How does a small protein grip a surface that mixes oily aromatic rings with charged side chains and exposed backbone? This site on the NinB protein, from unclassified Caudoviricetes, poses that problem: burying a ring is generally favorable, but a polar group stripped of water needs a new partner. The binder here is a helical minibinder of 94 residues.

Target sequence: MAKKQFQLSRASLKYCIDILTSIVKDDGVFNIEISEWRDRGTDAQRRTYWMWMGEIAQWAIARGLTQEVWSGGKRILVKEWDKDFAHEFVMRYFYPKNEDGSRKSLTTILKDKGDMCHLLDQLVPWCADKGIFLTIPQKHYYWEHRNEQGS

Starting binder: MSKLEERMKRFNNAFNFIKYLIEEGIGGSPEMDKLIDEALELLKKILEKFDKGEVPSEEELEAYFEADDKVEKKFHELRASGKLKKYKKKRRLQ

Predicted structure:
Amino acid sequence: MAKKQFQLSRASLKYCIDILTSIVKDDGVFNIEISEWRDRGTDAQRRTYWMWMGEIAQWAIARGLTQEVWSGGKRILVKEWDKDFAHEFVMRYFYPKNEDGSRKSLTTILKDKGDMCHLLDQLVPWCADKGIFLTIPQKHYYWEHRNEQGS
Amino acid sequence: MSKLEERMKRFNNAFNFIKYLIEEGIGGSPEMDKLIDEALELLKKILEKFDKGEVPSEEELEAYFEADDKVEKKFHELRASGKLKKYKKKRRLQ
């Protein structure tokens, strides 16, 4: 049985009770987790981010920037930037390492729509300073609803 | 991924970041510049070994990683406080 998620509020309380009643009718023991509701980062925000990583990589390619890969005591590869390298660069530029030494991940940022908005907002002027003019999605949910959600 | 592969991935990531800092001329404080210079000294020794077809020792890699960590920590401190600067004249990795 896949995880079920639903919003619990004064308005939805009866609906939630009906769902729970239905679940327990079929015999079983279940875990329930309740946490404050947060807007999660959207698929549109994730797709915008990765499109922008591609645009940063193309900018780097156009300027002849490369990444160098070393292994076994030899330089194995001098290659063009790609979106994965751009992504690693952006994470290192904007976020210090976690206390355990690991790199901040996009998955962690996507857990909160506001954190993802903040990252995207930082990228626009940072790129513009380098002469990178990111493509702003015409119908990106993040841009259309950003000021409506309490900022 | 083997231990060696993980360490080389970390080396490659650190190398390309310090390369970026140098190429963009990012520094702007005596402490930041000193940390960058210390990391560069260690990096040059490692690259010299690579040119000879040699593999740097675990101790050499750890020293570079520690220097890189100091540079990154200072970079984020300066960036957070609005004190990150760019120089007009760029250093070169040679």

All structures are modeled, so every effect on binding is a prediction rather than a measurement. Each design makes replacements in the parent sequence, meaning the best binder so far, and is compared with it.

Q: What happens with arginine in place of Asn16, tyrosine in place of Phe17 and glutamine in place of Glu24, all in the binder's first helix?

A: The result is a predicted loss. Arg16 lies against target aromatics but lacks Asn16's hydrogen bond to the backbone of target Glu68. Tyr17 keeps target Arg92 but leaves Phe89, and position 24 makes little contact either way. No single replacement can be blamed, and the parent sequence stands.

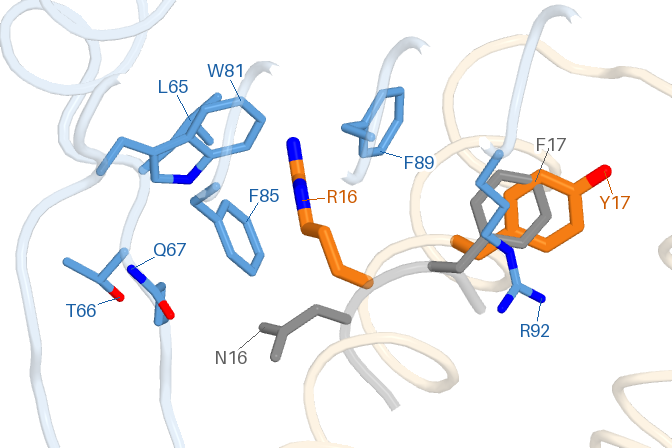
Arginine in place of Asn16 and tyrosine in place of Phe17, with old side chains gray, new ones orange, and target residues including Phe85, Phe89 and Arg92 blue. Here and below, any dashes link polar atoms that lie close in one sampled model; some don't hold up in repeat predictions, and the text doesn't count them.

Q: What about lysine in place of Glu72 and methionine in place of Arg79 in the third helix, with glutamate in place of Lys86 in a loop?

A: This design suffers a large predicted loss and is dropped. In the parent, binder Glu72 and Lys86 form salt bridges with target Arg103 and Asp129 respectively, while binder Arg79 hydrogen-bonds to target Gln122. The charge reversals may spoil those pairings, but the variant cannot be placed reliably on NinB.

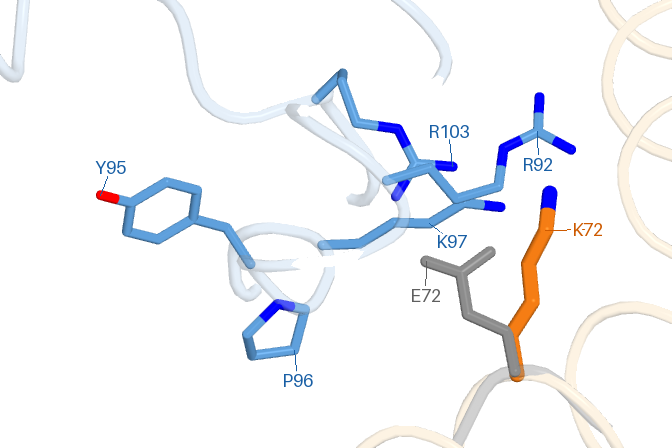
Lysine in place of Glu72, overlaid on the parent pose near target Arg92, Lys97 and Arg103.

Q: How does arginine in place of Leu47, in the second helix, fare?

A: It brings a predicted gain and enters the parent sequence. Leucine rests against target Trp70, whereas arginine lies along target Ile76 and forms a salt bridge with target Glu68. Its long stem and charged tip seem suited to this mixed patch.

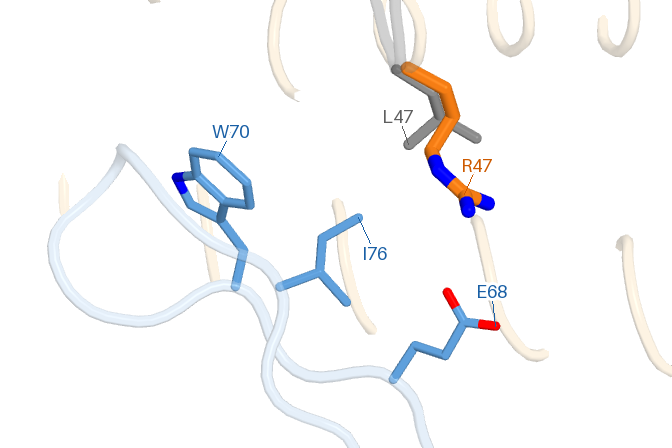
Arginine in place of Leu47, with target Glu68, Trp70 and Ile76.

Q: What follows from valine in place of His76, in the third helix?

A: A large predicted loss follows, so histidine stays. His76 hydrogen-bonds to the target backbone at Arg92 and Tyr95 and nestles against the stretch from Tyr93 to Pro96. Valine retains only the proline contact, probably because it is short and its side chain cannot form hydrogen bonds.

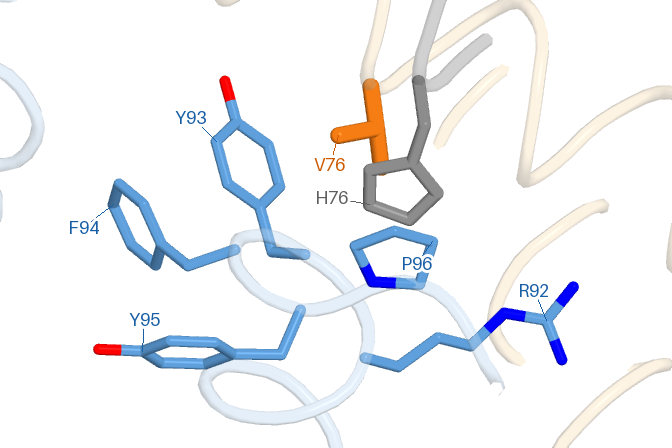
Valine in place of His76, beside target Arg92 through Pro96.

Q: What does arginine in place of Glu72 do in the same helix?

A: It causes a large predicted loss and is discarded. The parent's glutamate pairs with target Arg92 and Arg103, close to Lys97. No dependable bound arrangement emerges, but repulsion from this positive cluster is a likely cause.

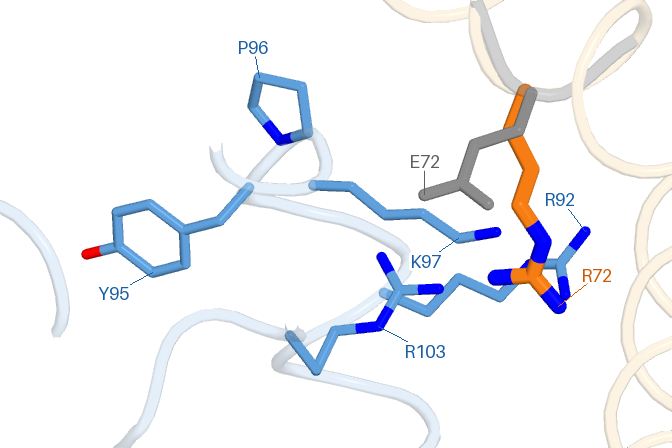
Arginine in place of Glu72, overlaid on the parent pose among target Arg92, Lys97 and Arg103.

Q: And tyrosine in place of Asp68, one helical turn earlier?

A: The predicted loss is large, and aspartate remains. Binder Asp68 forms a salt bridge with target Arg92, which a neutral ring cannot reproduce. Lost charge or added bulk could be responsible, since the variant's placement is uncertain.

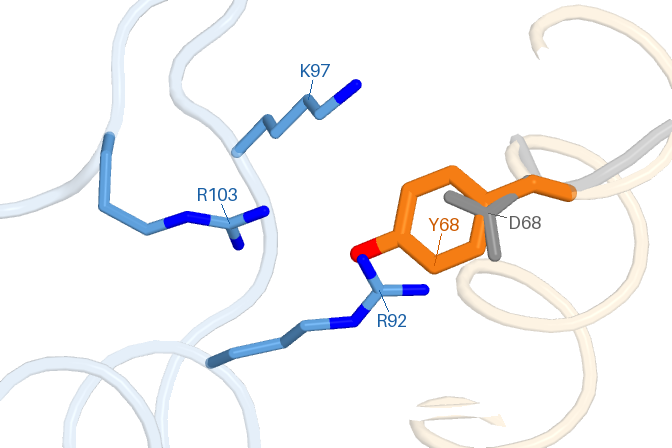
Tyrosine in place of Asp68, overlaid on the parent pose near target Arg92, Lys97 and Arg103.

Q: What comes of asparagine in place of Met8 and aspartate in place of Phe17 in the first helix, plus tryptophan in place of Phe75 in the third?

A: Together they give a predicted loss, and none is kept. Asn8 adds a hydrogen bond to the backbone of target Ser71, and Trp75 preserves contact with target Tyr93. Asp17 trades the target's Phe89 and Tyr93 rings for a salt bridge to Arg92, while binder Asp68 and Glu72 lose theirs to that arginine. The acids may be competing, though the replacements' effects cannot be separated.

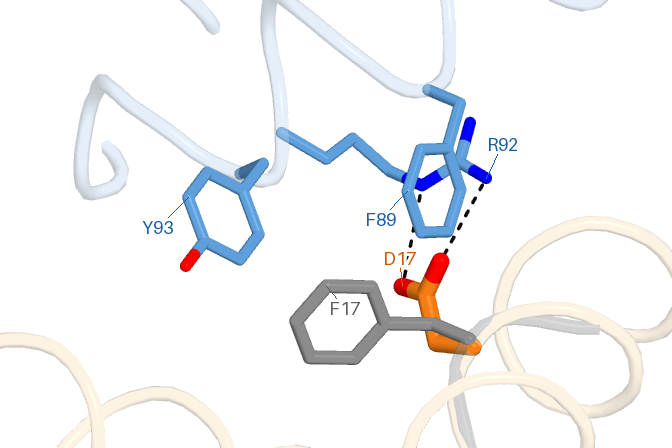
Aspartate in place of Phe17, with target Phe89, Arg92 and Tyr93.

Q: How does lysine in place of Glu72 behave on its own?

A: It produces a large predicted loss, leaving the parent sequence unchanged. The modeled complex is again unreliable. Both lysine and arginine fare badly here, suggesting that the negative charge facing target Arg92 and Arg103 matters. This replacement alone could account for the earlier combined design that contains it.

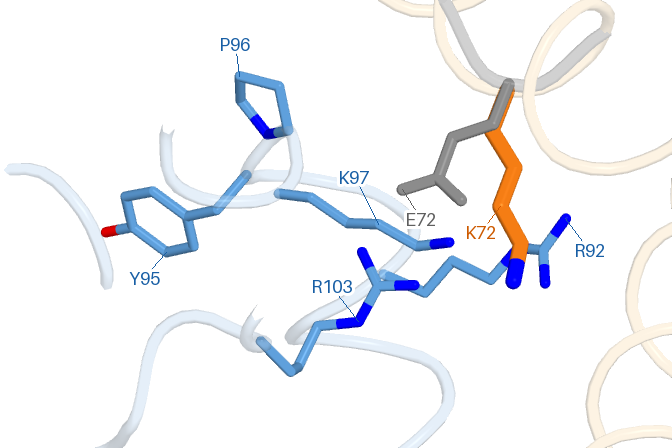
Lysine in place of Glu72, superimposed on the parent pose beside target Arg92, Lys97 and Arg103.

Q: What happens with arginine in place of His76?

A: Predicted binding is essentially unchanged, and histidine is retained. Arginine gives up packing against target Tyr93 and Phe94 and approaches the like-charged Arg103, yet it hydrogen-bonds to the target backbone at Arg92, Tyr93 and Tyr95. Set beside valine, this suggests that reaching the backbone with a donor matters more than having a ring.

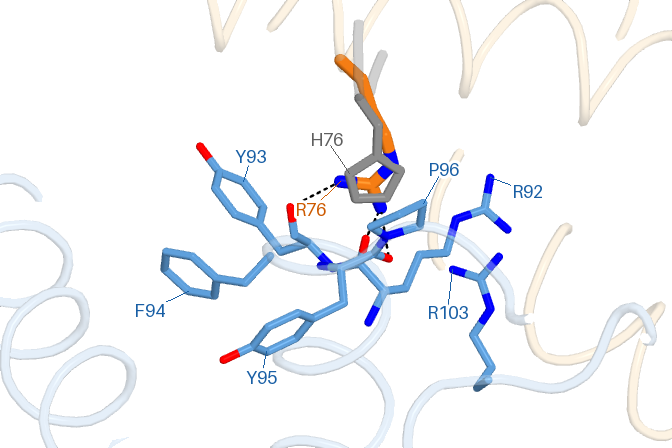
Arginine in place of His76, with target Arg92 through Pro96 and Arg103.

Q: What about tyrosine in place of Lys19, in the first helix?

A: This design shows a predicted loss and is set aside. Lysine only grazes target Thr66 and Glu68, and tyrosine finds no lasting partner. The cost may be indirect, as binder Asn12 shifts toward target Glu68 and loses its hydrogen bond to the backbone of target Trp70.

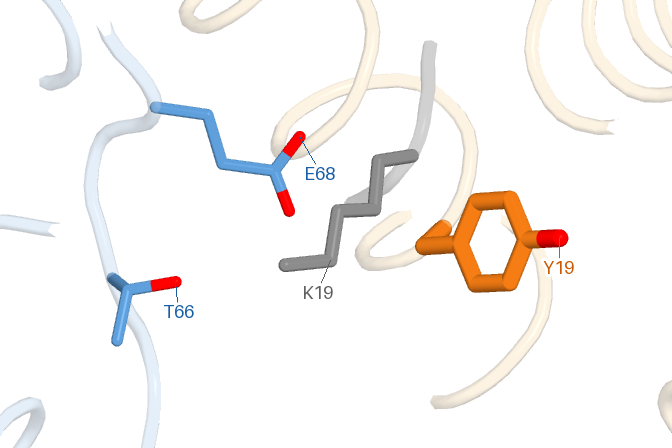
Tyrosine in place of Lys19, near target Thr66 and Glu68.

Q: How does tryptophan in place of Arg79, in the third helix, compare?

A: There is no appreciable predicted change, so arginine stays. Both side chains lie against target Tyr93 and Phe94, but tryptophan lacks arginine's hydrogen bonds to their backbone and to target Gln122. Its broad ring may compensate.

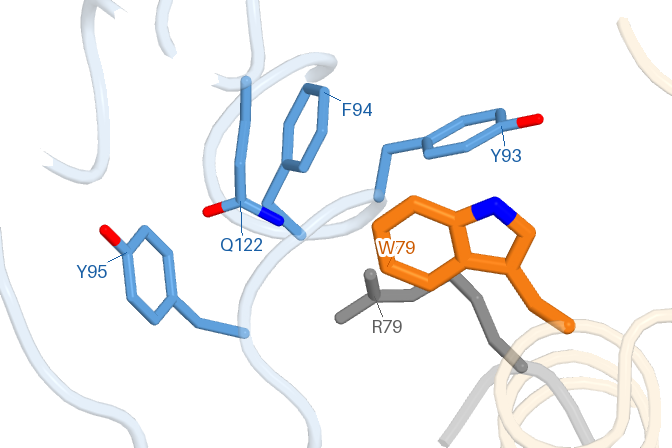
Tryptophan in place of Arg79, with target Tyr93, Phe94 and Gln122.

Q: What does valine in place of Ile26, in a binder loop, do?

A: It yields a predicted gain and is carried forward. Neither residue touches NinB consistently, and the contacts do not explain the improvement.

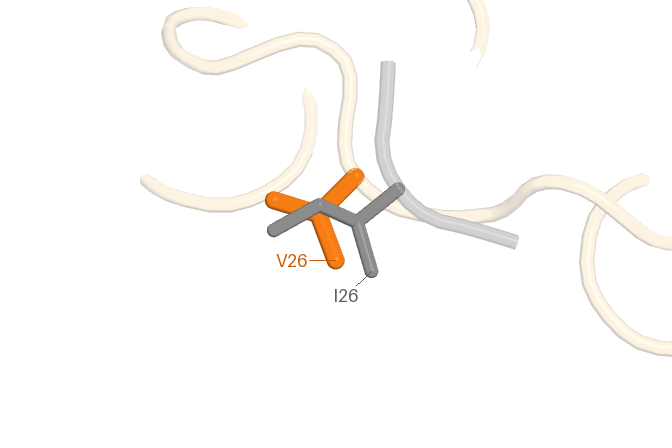
Valine in place of Ile26, with no target residue near enough to draw.

Q: And isoleucine in place of Glu23, in the first helix?

A: A predicted loss keeps this replacement out. Isoleucine settles against target Leu65, which glutamate only brushes. Elsewhere, however, binder Arg47 and Lys86 lose their salt bridges to target Glu68 and Asp129, which may outweigh the new nonpolar contact.

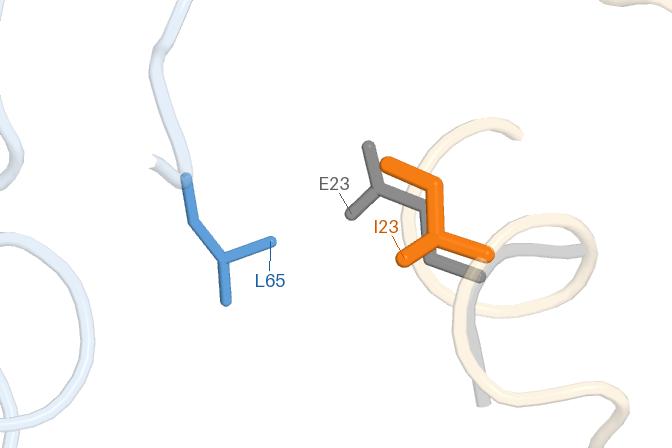
Isoleucine in place of Glu23, beside target Leu65.

Q: What follows from valine in place of the neighboring Ile22?

A: The prediction holds about level, and the parent sequence stands. Neither side chain engages the target steadily. Binder Lys86 again loses its salt bridge to target Asp129, hinting that this pairing is dispensable.

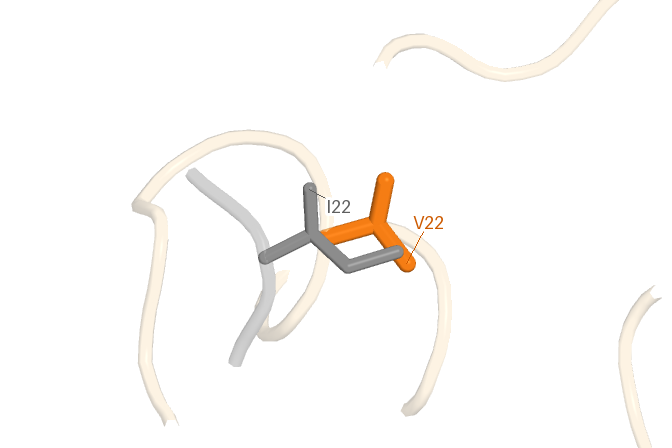
Valine in place of Ile22, with no target residue close enough to show.

Q: How does alanine in place of Phe75, in the third helix, fare?

A: It incurs a large predicted loss, so phenylalanine remains. The ring rests on target Tyr93, a contact that tryptophan also makes but alanine's methyl group does not. Binder Arg47 loses its salt bridge to target Glu68 as well. Bulk here probably helps seat the binder.

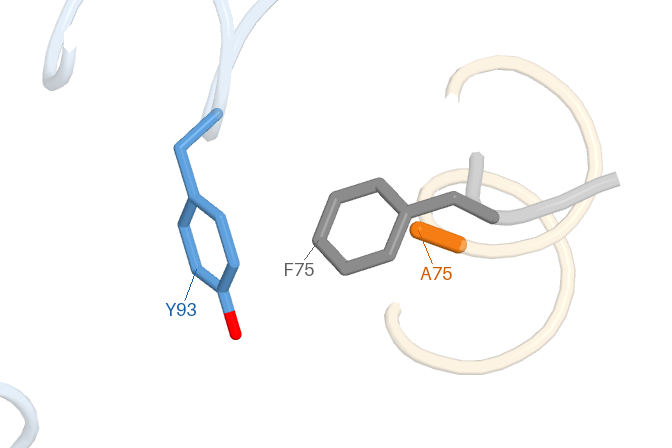
Alanine in place of Phe75, beside target Tyr93.

Q: What comes of isoleucine in place of Glu23 and phenylalanine in place of Glu24 in the first helix, with leucine in place of Met32 in the second?

A: The combination gives a predicted gain and becomes the parent sequence. Position 24 exchanges a salt bridge with target Arg63 for packing against target Trp59, Phe89, Trp126 and Lys130, a largely aromatic patch suited to a phenyl ring. Ile23 and Leu32 make no persistent target contact, while binder Tyr20 swaps its hydrogen bond to target Lys130 for one to the backbone of target Thr66. Since Ile23 alone gives a loss, Phe24 is a plausible contributor, but no design separates it from Leu32.

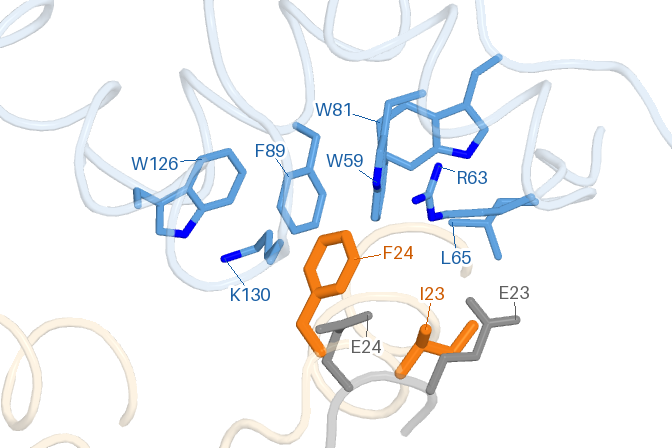
Phenylalanine in place of Glu24 and isoleucine in place of Glu23, with target Trp59, Arg63, Leu65, Phe89 and Trp126.

Q: What happens with methionine in place of Phe17, in the first helix?

A: The outcome is a large predicted loss, and the replacement is rejected. Both residues touch target Phe89 and Arg92, but methionine leaves target Tyr93 for Phe85 and Glu88. Binder Asn13 and Lys19 also lose hydrogen bonds to the target. A flexible nonpolar chain apparently cannot reproduce the fit of the flat phenyl ring.

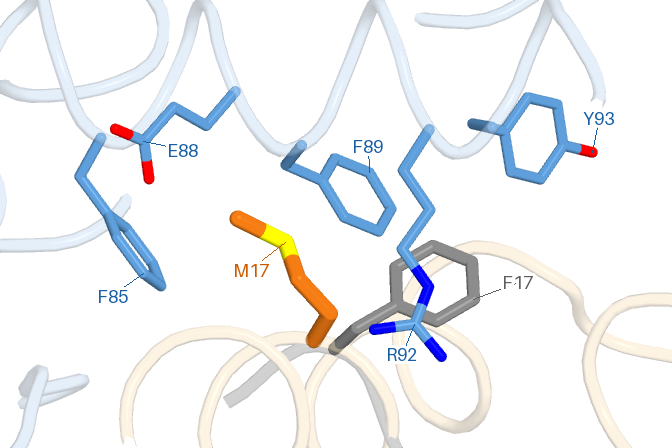
Methionine in place of Phe17, with target Phe85, Glu88, Phe89, Arg92 and Tyr93.

The best design overall carries Ile23, Phe24, Val26, Leu32 and Arg47, and represents a large predicted gain over the start, with a confidently modeled interface.

Final binder: MSKLEERMKRFNNAFNFIKYLIIFGVGGSPELDKLIDEALELLKKIREKFDKGEVPSEEELEAYFEADDKVEKKFHELRASGKLKKYKKKRRLQ

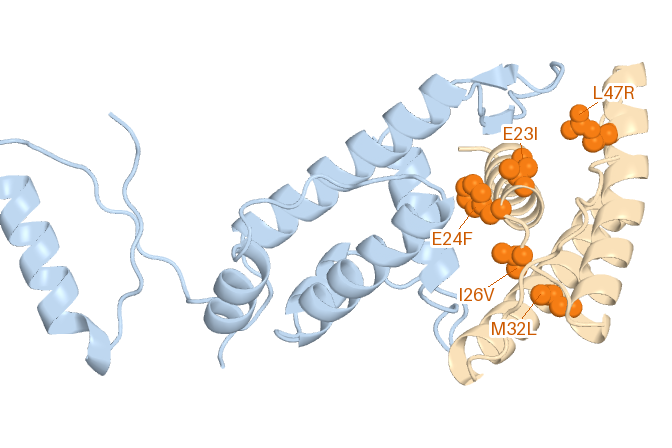
The whole final complex, with the target pale blue, the binder pale orange and side chains that differ from the start as orange spheres.

The predictions favor a binder that meets NinB's aromatic surface with rings of its own. Binder Phe17 covers target Phe89 and Tyr93, binder Phe75 also leans on Tyr93, and binder Tyr20 lies among target Trp81, Phe85 and Phe89. Binder Phe24, favored as part of a combination, extends this cover to target Trp59 and Trp126.

Around those rings, the predictions favor acids at binder positions 68 and 72, facing the target's Arg92 and Arg103 patch, and arginine at 47, facing target Glu68. Position 76 appears to need a hydrogen-bond donor that reaches the target backbone, such as histidine or arginine, while 79 accepts arginine or tryptophan. Valine is preferred to isoleucine at 26, for reasons the contacts leave open. The clearest things to avoid are a positive charge at 72, tyrosine at 68, a small nonpolar side chain at 75 or 76, and methionine at 17.